# Side-chain replacements in a minibinder against CutA

The target was the divalent-cation tolerance protein CutA from a Rhodospirillales bacterium.

Target sequence: MDACLVYVTAAHRDEARAIAQALVEQRLAACVNLLEGITSVYRWDGALHEDSEALLLIKTRSENTSRLIATIKEMHSYTNRPMN

Starting binder sequence: GLRIRIFPLDENDPSYSPKTRERIRILKQLIERMERGDDSPETRKKDLEESYRVIEAILKDLSQ

Co-folded model of the target and the binder:
């Protein structure tokens, strides 16, 4: 088997947690490390900005990567759909 | 929002140092053990922590 590391950053911790749980539950990842509370500091349009992010460190088999990526993208698209 | 980066870890890649290749082998063993699911909660926690340290070491070696 070939190992693969997948590195994912997400804007919302609830989304990242849901992704991590789904990937392990569906056996698309052996395990996921979730690191919350990441602050990104940057300059934009003449001003200083701070954003919160979450990081997923996903350990998996290379054969799972296509379905793993598709699952993440589907969950992200669904989470960020306009509601109401 | 969402950024995804994929790092295939081929232990036979000649561009990796011998130490990095050994770490990839260790990571593969940890993945197989966690997939079996027949270990104790204590062993699972140890393996999760070790997998993080092994990945950190691989990424550090590759940045040099």
């Amino acid at each position: 088997m070939d190992a693969c590391l997948v590195y994912v950053t997400a804007a919302h911790r609830d989304e990242a947690r849901a992704i991590a749980q789904a990937l392990v539950e569906q056996r698309l990842a052996a395990c996921v490390n979730l690191l919350e509370g990441i602050t990104s500091v940057y300059r934009w349009d003449g001003a200083l900005h701070e954003d919160s992010e979450a990081l997923l460190l996903i350990k998996t088999r290379s054969e799972n990567t296509s379905r793993l990526i598709a699952t993440i993208k589907e969950m992200h698209s669904y989470t960020n759909r306009p509601m109401n | 929002g969402l950024r995804i980066r994929i790092f295939p870890l081929d232990e036979n890649d000649p561009s990796y140092s011998p130490k990095t290749r050994e770490r990839i082998r260790i990571l593969k063993q940890l993945i197989e053990r966690m997939e079996r699911g027949d270990d104790s909660p204590e062993t699972r926690k140890k393996d999760l922590e070790e997998s993080y340290r092994v990945i950190e070491a691989i990424l550090k070696d590759l940045s040099q």

All structures and binding outcomes described here were predicted by computation rather than measured.

## L9K and L59I

Given L9K and L59I, the binder's predicted binding dropped, and the starting design remained the baseline. Binder L9 had lain against target A3, sharing a backbone hydrogen bond with it, while binder L59 had met target L5. The variant could not be placed reliably on the target. Lysine may have suited the nonpolar contact poorly, but either replacement could have been responsible.

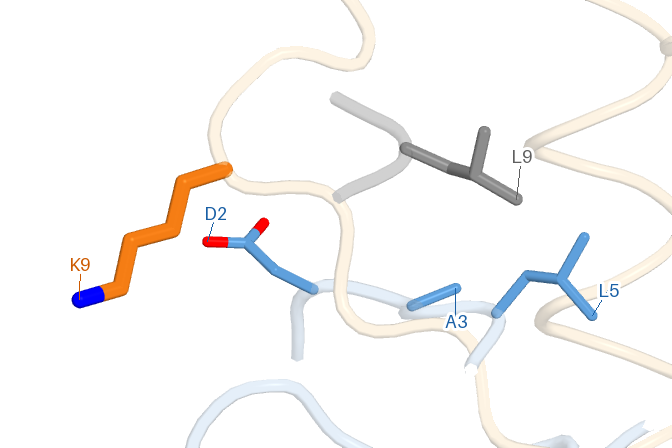
L9K laid onto the earlier pose, with the old side chain gray, the new one orange, and target D2, A3 and L5 blue. The close-ups each come from a single predicted structure, whose polar contacts are dashed; some don't hold up in repeat predictions, and the text doesn't count them.

## P8A and L9V

The design carrying P8A and L9V had lower predicted affinity than the baseline. P8, at the end of the binder's strand, had only grazed target A3 and C4, beside the contact made by binder L9. No dependable complex emerged. Losing proline's rigidity or shortening the leucine may have unsettled this end of the strand.

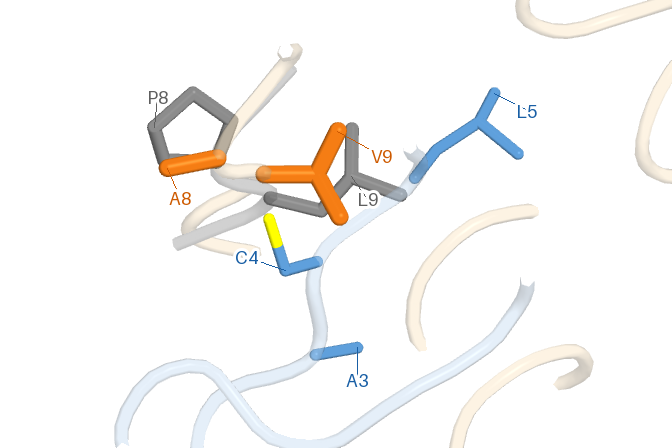
P8A and L9V beside target A3, C4 and L5.

## R3G and I6V

With R3G and I6V, the binder was predicted to hold the target more firmly, and this design became the baseline. Binder G3 gave up arginine's salt bridge to target E53 but still hydrogen-bonded to target T9 through its backbone. Binder I6 had contacted target I69, whereas the smaller valine met target V6, T65 and I69. Binder L59 also gained contact with target Y7. The strand may have seated more closely, although neither replacement was tested alone.

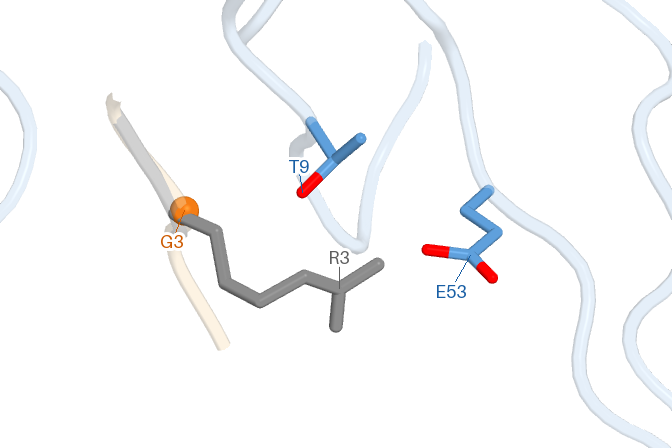
R3G with target T9 and E53.

## I4V and F7E

Given I4V and F7E, the binder was expected to bind worse, and both were discarded. In the binder's strand, I4 had nestled among target V8, I69, I72 and K73, and F7 had engaged target L5 through both backbone and ring. The new arrangement was uncertain, but both replacements removed hydrophobic surface, a plausible cause of the decline.

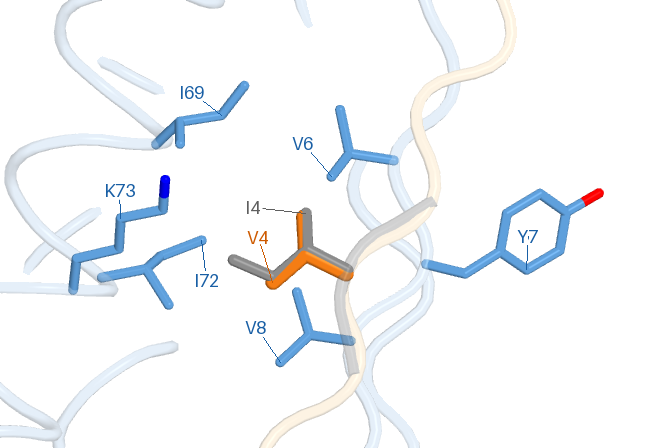
I4V among target V6, Y7, V8, I69, I72 and K73.

## G1M and R5F

Predicted binding fell sharply with G1M and R5F. Binder G1 and R5 had formed backbone hydrogen bonds with target A11 and Y7, respectively. Such bonds do not require a particular side chain, and the variant had no reliable placement, so the contacts did not explain the loss.

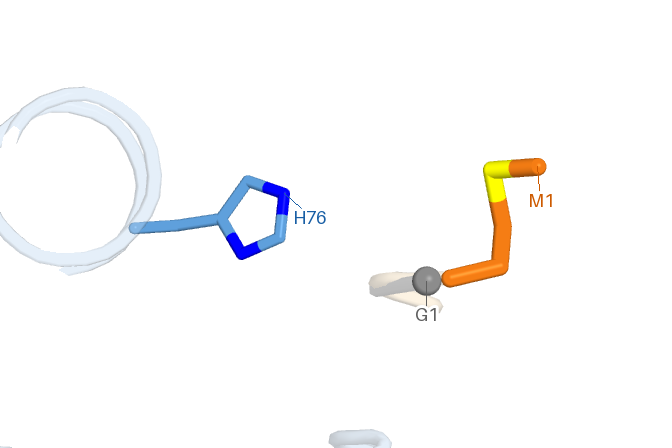
G1M near target H76.

## I4L and E35T

For the I4L and E35T design, computed affinity decreased relative to the baseline. Binder L4 kept most of isoleucine's neighbors, exchanging target K73 for V6. In the binder's first helix, E35 had rested against target R61 and formed a salt bridge with it, whereas the short, neutral threonine only brushed target A30 and R61. Losing that charge pair and other contacts along the helix may have outweighed new contacts with target C4 and V8.

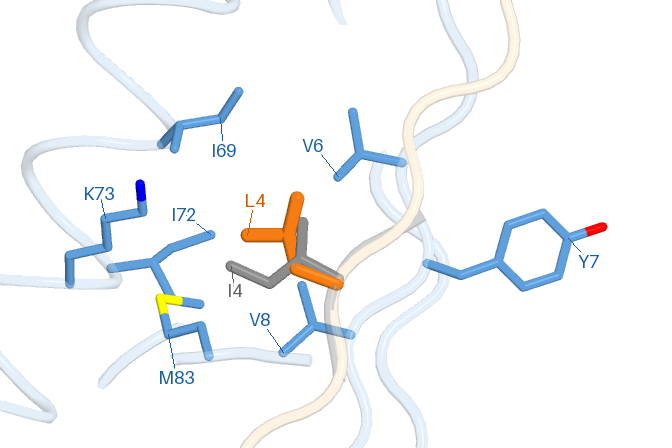
I4L with target V6, V8, I69, I72 and K73.

## L2I and E35Q

With L2I and E35Q, the binder was modelled as holding the target far less firmly. Binder L2 had leaned on I72 and H76 of a target helix, and isoleucine moved the side-chain branch nearer the backbone. Glutamine kept the size of binder E35 but lacked the charge that paired with target R61. Either change could have mattered, and no trustworthy structure was available to distinguish them.

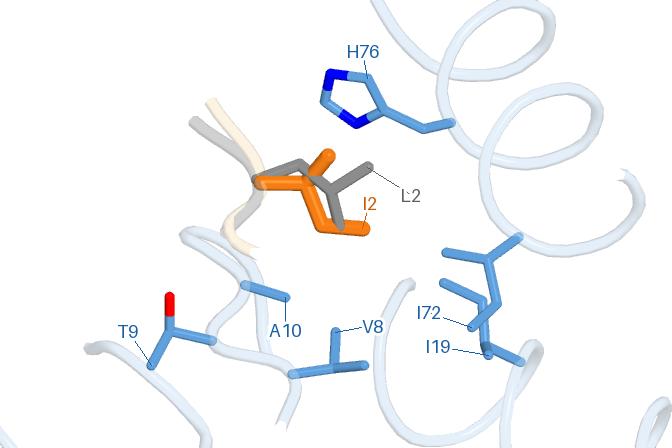
L2I amid target V8, A10, I19, I72 and H76.

## F7Y and P8Y

A binder given F7Y and P8Y was predicted to bind better, and both replacements entered the baseline. Binder Y7 preserved phenylalanine's backbone hydrogen bond and side-chain contact with target L5. Where proline had scarcely reached the target, binder Y8 lay against target C4, S62 and T65. Binder I31 also picked up target A3. The broader coverage offered one explanation, but the two tyrosines' contributions were not separated.

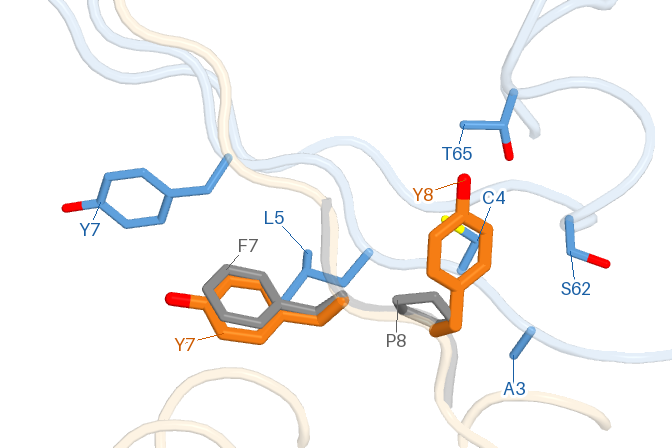
F7Y and P8Y alongside target C4, L5, Y7, S62 and T65.

## G3A and R5N

Computed binding dropped when the binder received G3A and R5N. Both strand positions kept their backbone pairing, with target T9 and Y7 respectively, but alanine lacked an additional hydrogen bond that glycine's backbone had made to T9. That loss may have contributed, as may asparagine's generally low preference for strands.

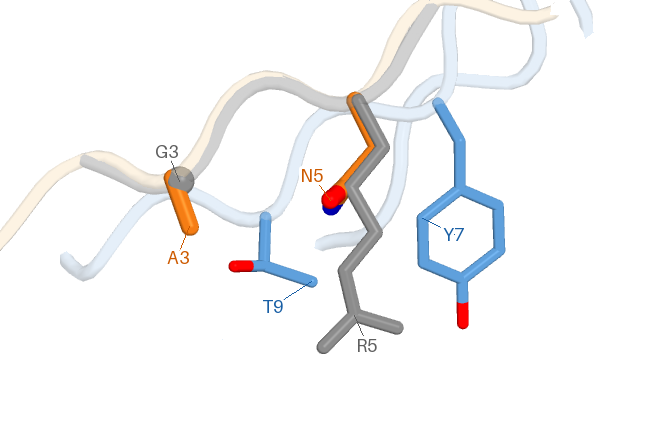
G3A and R5N opposite target Y7 and T9.

## R5Q and E35Y

The design with R5Q and E35Y showed a large decrease in predicted affinity. Glutamine could in principle have kept the backbone bond from binder R5 to target Y7, but tyrosine could not reproduce the salt bridge from binder E35 to target R61. With the binding geometry unresolved, the missing charge remained only a possible cause.

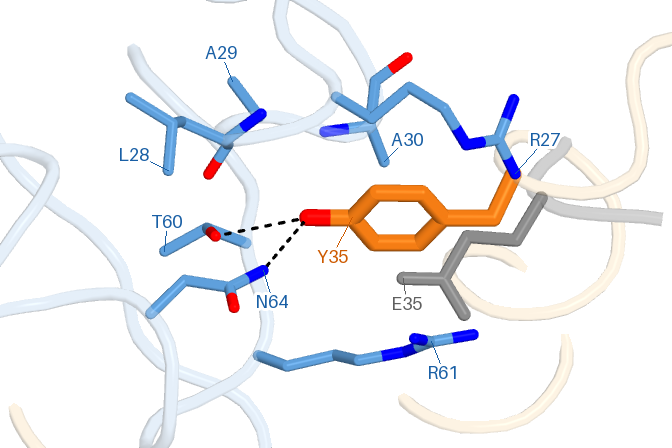
E35Y near target R27, A30, T60, R61 and N64.

## I31V and L59I

With I31V and L59I, the binder's predicted hold on the target was much weaker. I31, in the binder's first helix, had fitted among target M1, A3, A30, K59 and T60. L59, in its second helix, had met target L5 and Y7. The variant's position was uncertain. Since both replacements stayed hydrophobic, the result suggested that size or shape mattered at one or both sites.

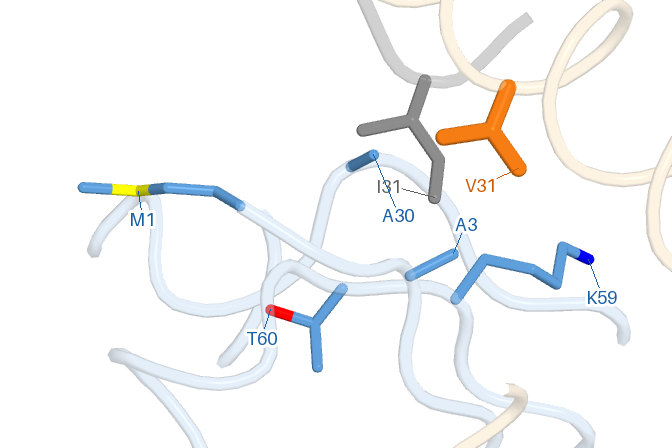
I31V surrounded by target M1, A3, A30, K59 and T60.

## S51F and L59E

Given S51F and L59E, the binder was expected to bind far worse. Binder S51, in the second helix, had made only glancing contacts, and phenylalanine reached target L5, L57 and K59. Binder E59, however, kept no stable contact where leucine had covered target L5 and Y7, and binder Y8 and I31 lost some of their partners. A charge beside this nonpolar patch may have been costly, or the new ring may have displaced the binder.

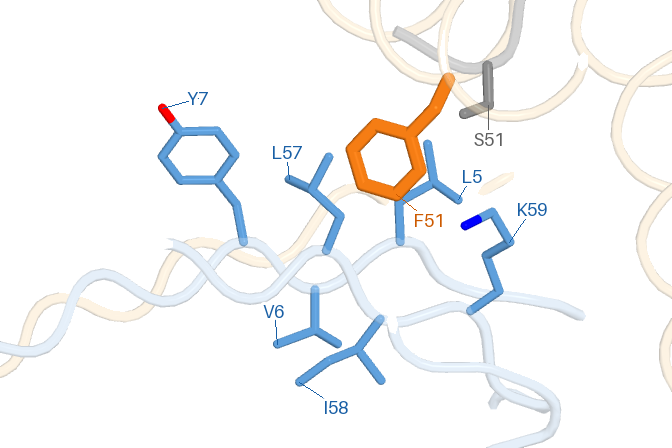
S51F, with the old binder laid onto the new pose, beside target L5, Y7, L57 and K59.

## E35W and L48V

Predicted binding declined with E35W and L48V. Binder W35 spread over target R27, A29, A30, T60, R61 and N64, adding a backbone-mediated hydrogen bond with R27, while binder V48 kept leucine's contact with target C31. The salt bridge to target R61 passed from binder position 35 to E32. These contacts did not readily explain the decline, a reminder that a larger footprint need not score better.

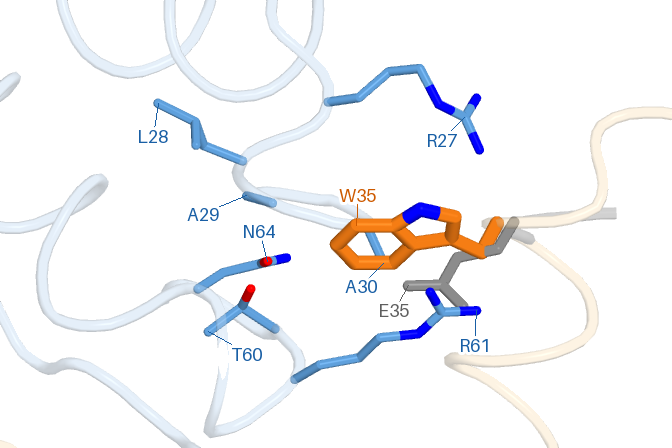
E35W with target R27, A29, A30, T60, R61 and N64.

## L9D and L48E

For the L9D and L48E design, modelled affinity was far below the baseline, and no convincing complex formed. Binder L9 and L48 had contacted target A3 and C31, respectively. Carboxylates are costly to shield from water at such nonpolar sites, and binder D9 may also have been repelled by nearby target D2.

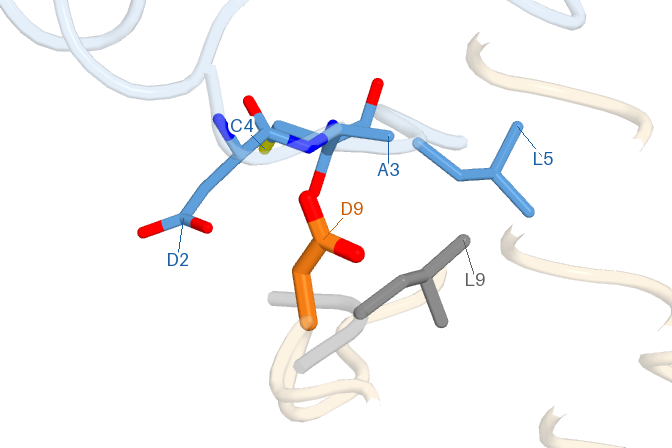
L9D laid onto the earlier pose, near target D2, A3, C4 and L5.

## E35T and L59Q

With E35T and L59Q, the binder was predicted to grip the target much less firmly. The pair removed both the charge facing target R61 and the leucine covering target L5 and Y7. The new contacts could not be established, but the outcome agreed with earlier designs that had altered either position.

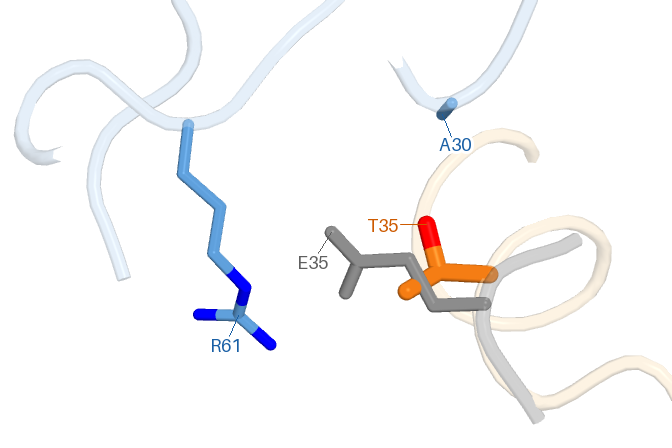
E35T laid onto the earlier pose, next to target A30 and R61.

## V6I and Y8P

Given V6I and Y8P, the binder was expected to bind about as well as the baseline, which was retained. Both replacements restored starting residues. Binder I6 contacted only target I69, and binder P8 merely skimmed target A3 and C4. Elsewhere, binder Y7 gained target Y7 and binder I55 gained target L57, while binder I4 and I31 lost contacts. These shifts may have balanced out. Alternatively, the earlier gains may have owed more to R3G and F7Y, which were still present.

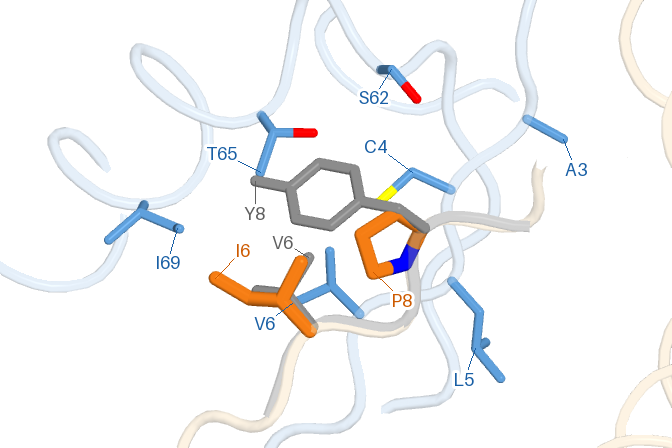
V6I and Y8P with target A3, C4, V6, S62, T65 and I69.

## L48S and I55A

Predicted binding rose greatly with L48S and I55A, and this design became the baseline. Both replacements shortened side chains on the binder's second helix. Binder S48 traded leucine's contact with target C31 for a hydrogen bond to target N33. Binder A55 met target L5 and L57, where isoleucine had met L5 and K59. Binder L9 and L27 also closed onto target L5. Reduced bulk may have let the helix settle closer, although the gain could not be assigned to either replacement alone.

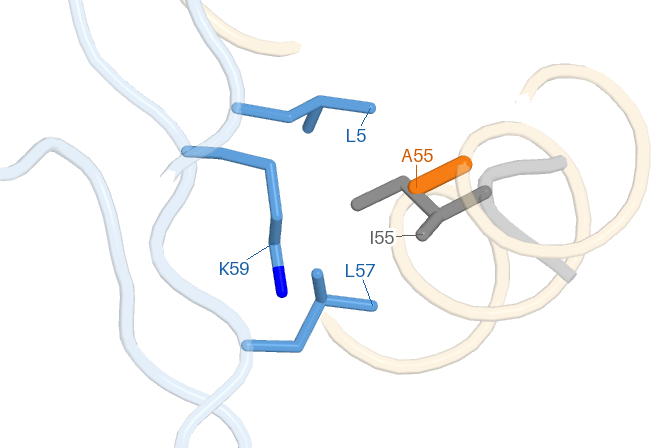
I55A beside target L5, L57 and K59.

## The resulting design

The best design overall combined R3G, I6V, F7Y, P8Y, L48S and I55A. Its predicted binding was far better than that of the starting binder, and its interface was modelled with confidence.

Final binder sequence: GLGIRVYYLDENDPSYSPKTRERIRILKQLIERMERGDDSPETRKKDSEESYRVAEAILKDLSQ

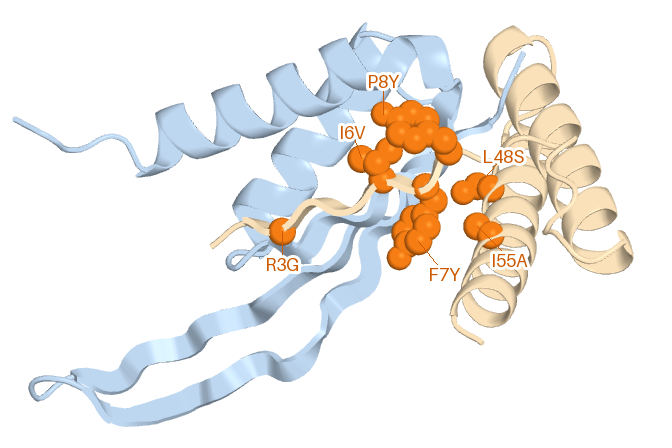
The whole final complex, with the target pale blue, the binder pale orange and the side chains that differ from the start as orange spheres.

## What CutA wanted from a binder

The predictions favored a binder strand paired with the target's backbone, with binder positions 1, 3, 5, 7 and 9 bonded to target A11, T9, Y7, L5 and A3. Binder L2 and I4 supplied hydrophobic side chains to the target helix around I72. Glycine served at binder position 3, where the salt bridge was dispensable, and an aromatic ring suited position 7. Positions 6 and 8 were more permissive, accepting valine with tyrosine or isoleucine with proline.

Target L5 was the center of a nonpolar cluster formed by binder Y7, L9, L27, A55 and L59. On the binder's first helix, the favored designs kept isoleucine at position 31 and glutamate at position 35, facing target R61. On the second, they kept Y52 against target N33 and L57, and did best with small residues on either side: a hydrogen-bonding serine at 48 together with alanine at 55.

The predictions disfavored designs that put charges at binder positions 7, 9, 48 or 59, replaced binder R5 or E35, or reshaped binder L2, I4, L9, I31 or L59, even conservatively. Because replacements always came in pairs, these preferences were best supported where they recurred with different partners, as at binder positions 9, 35 and 59.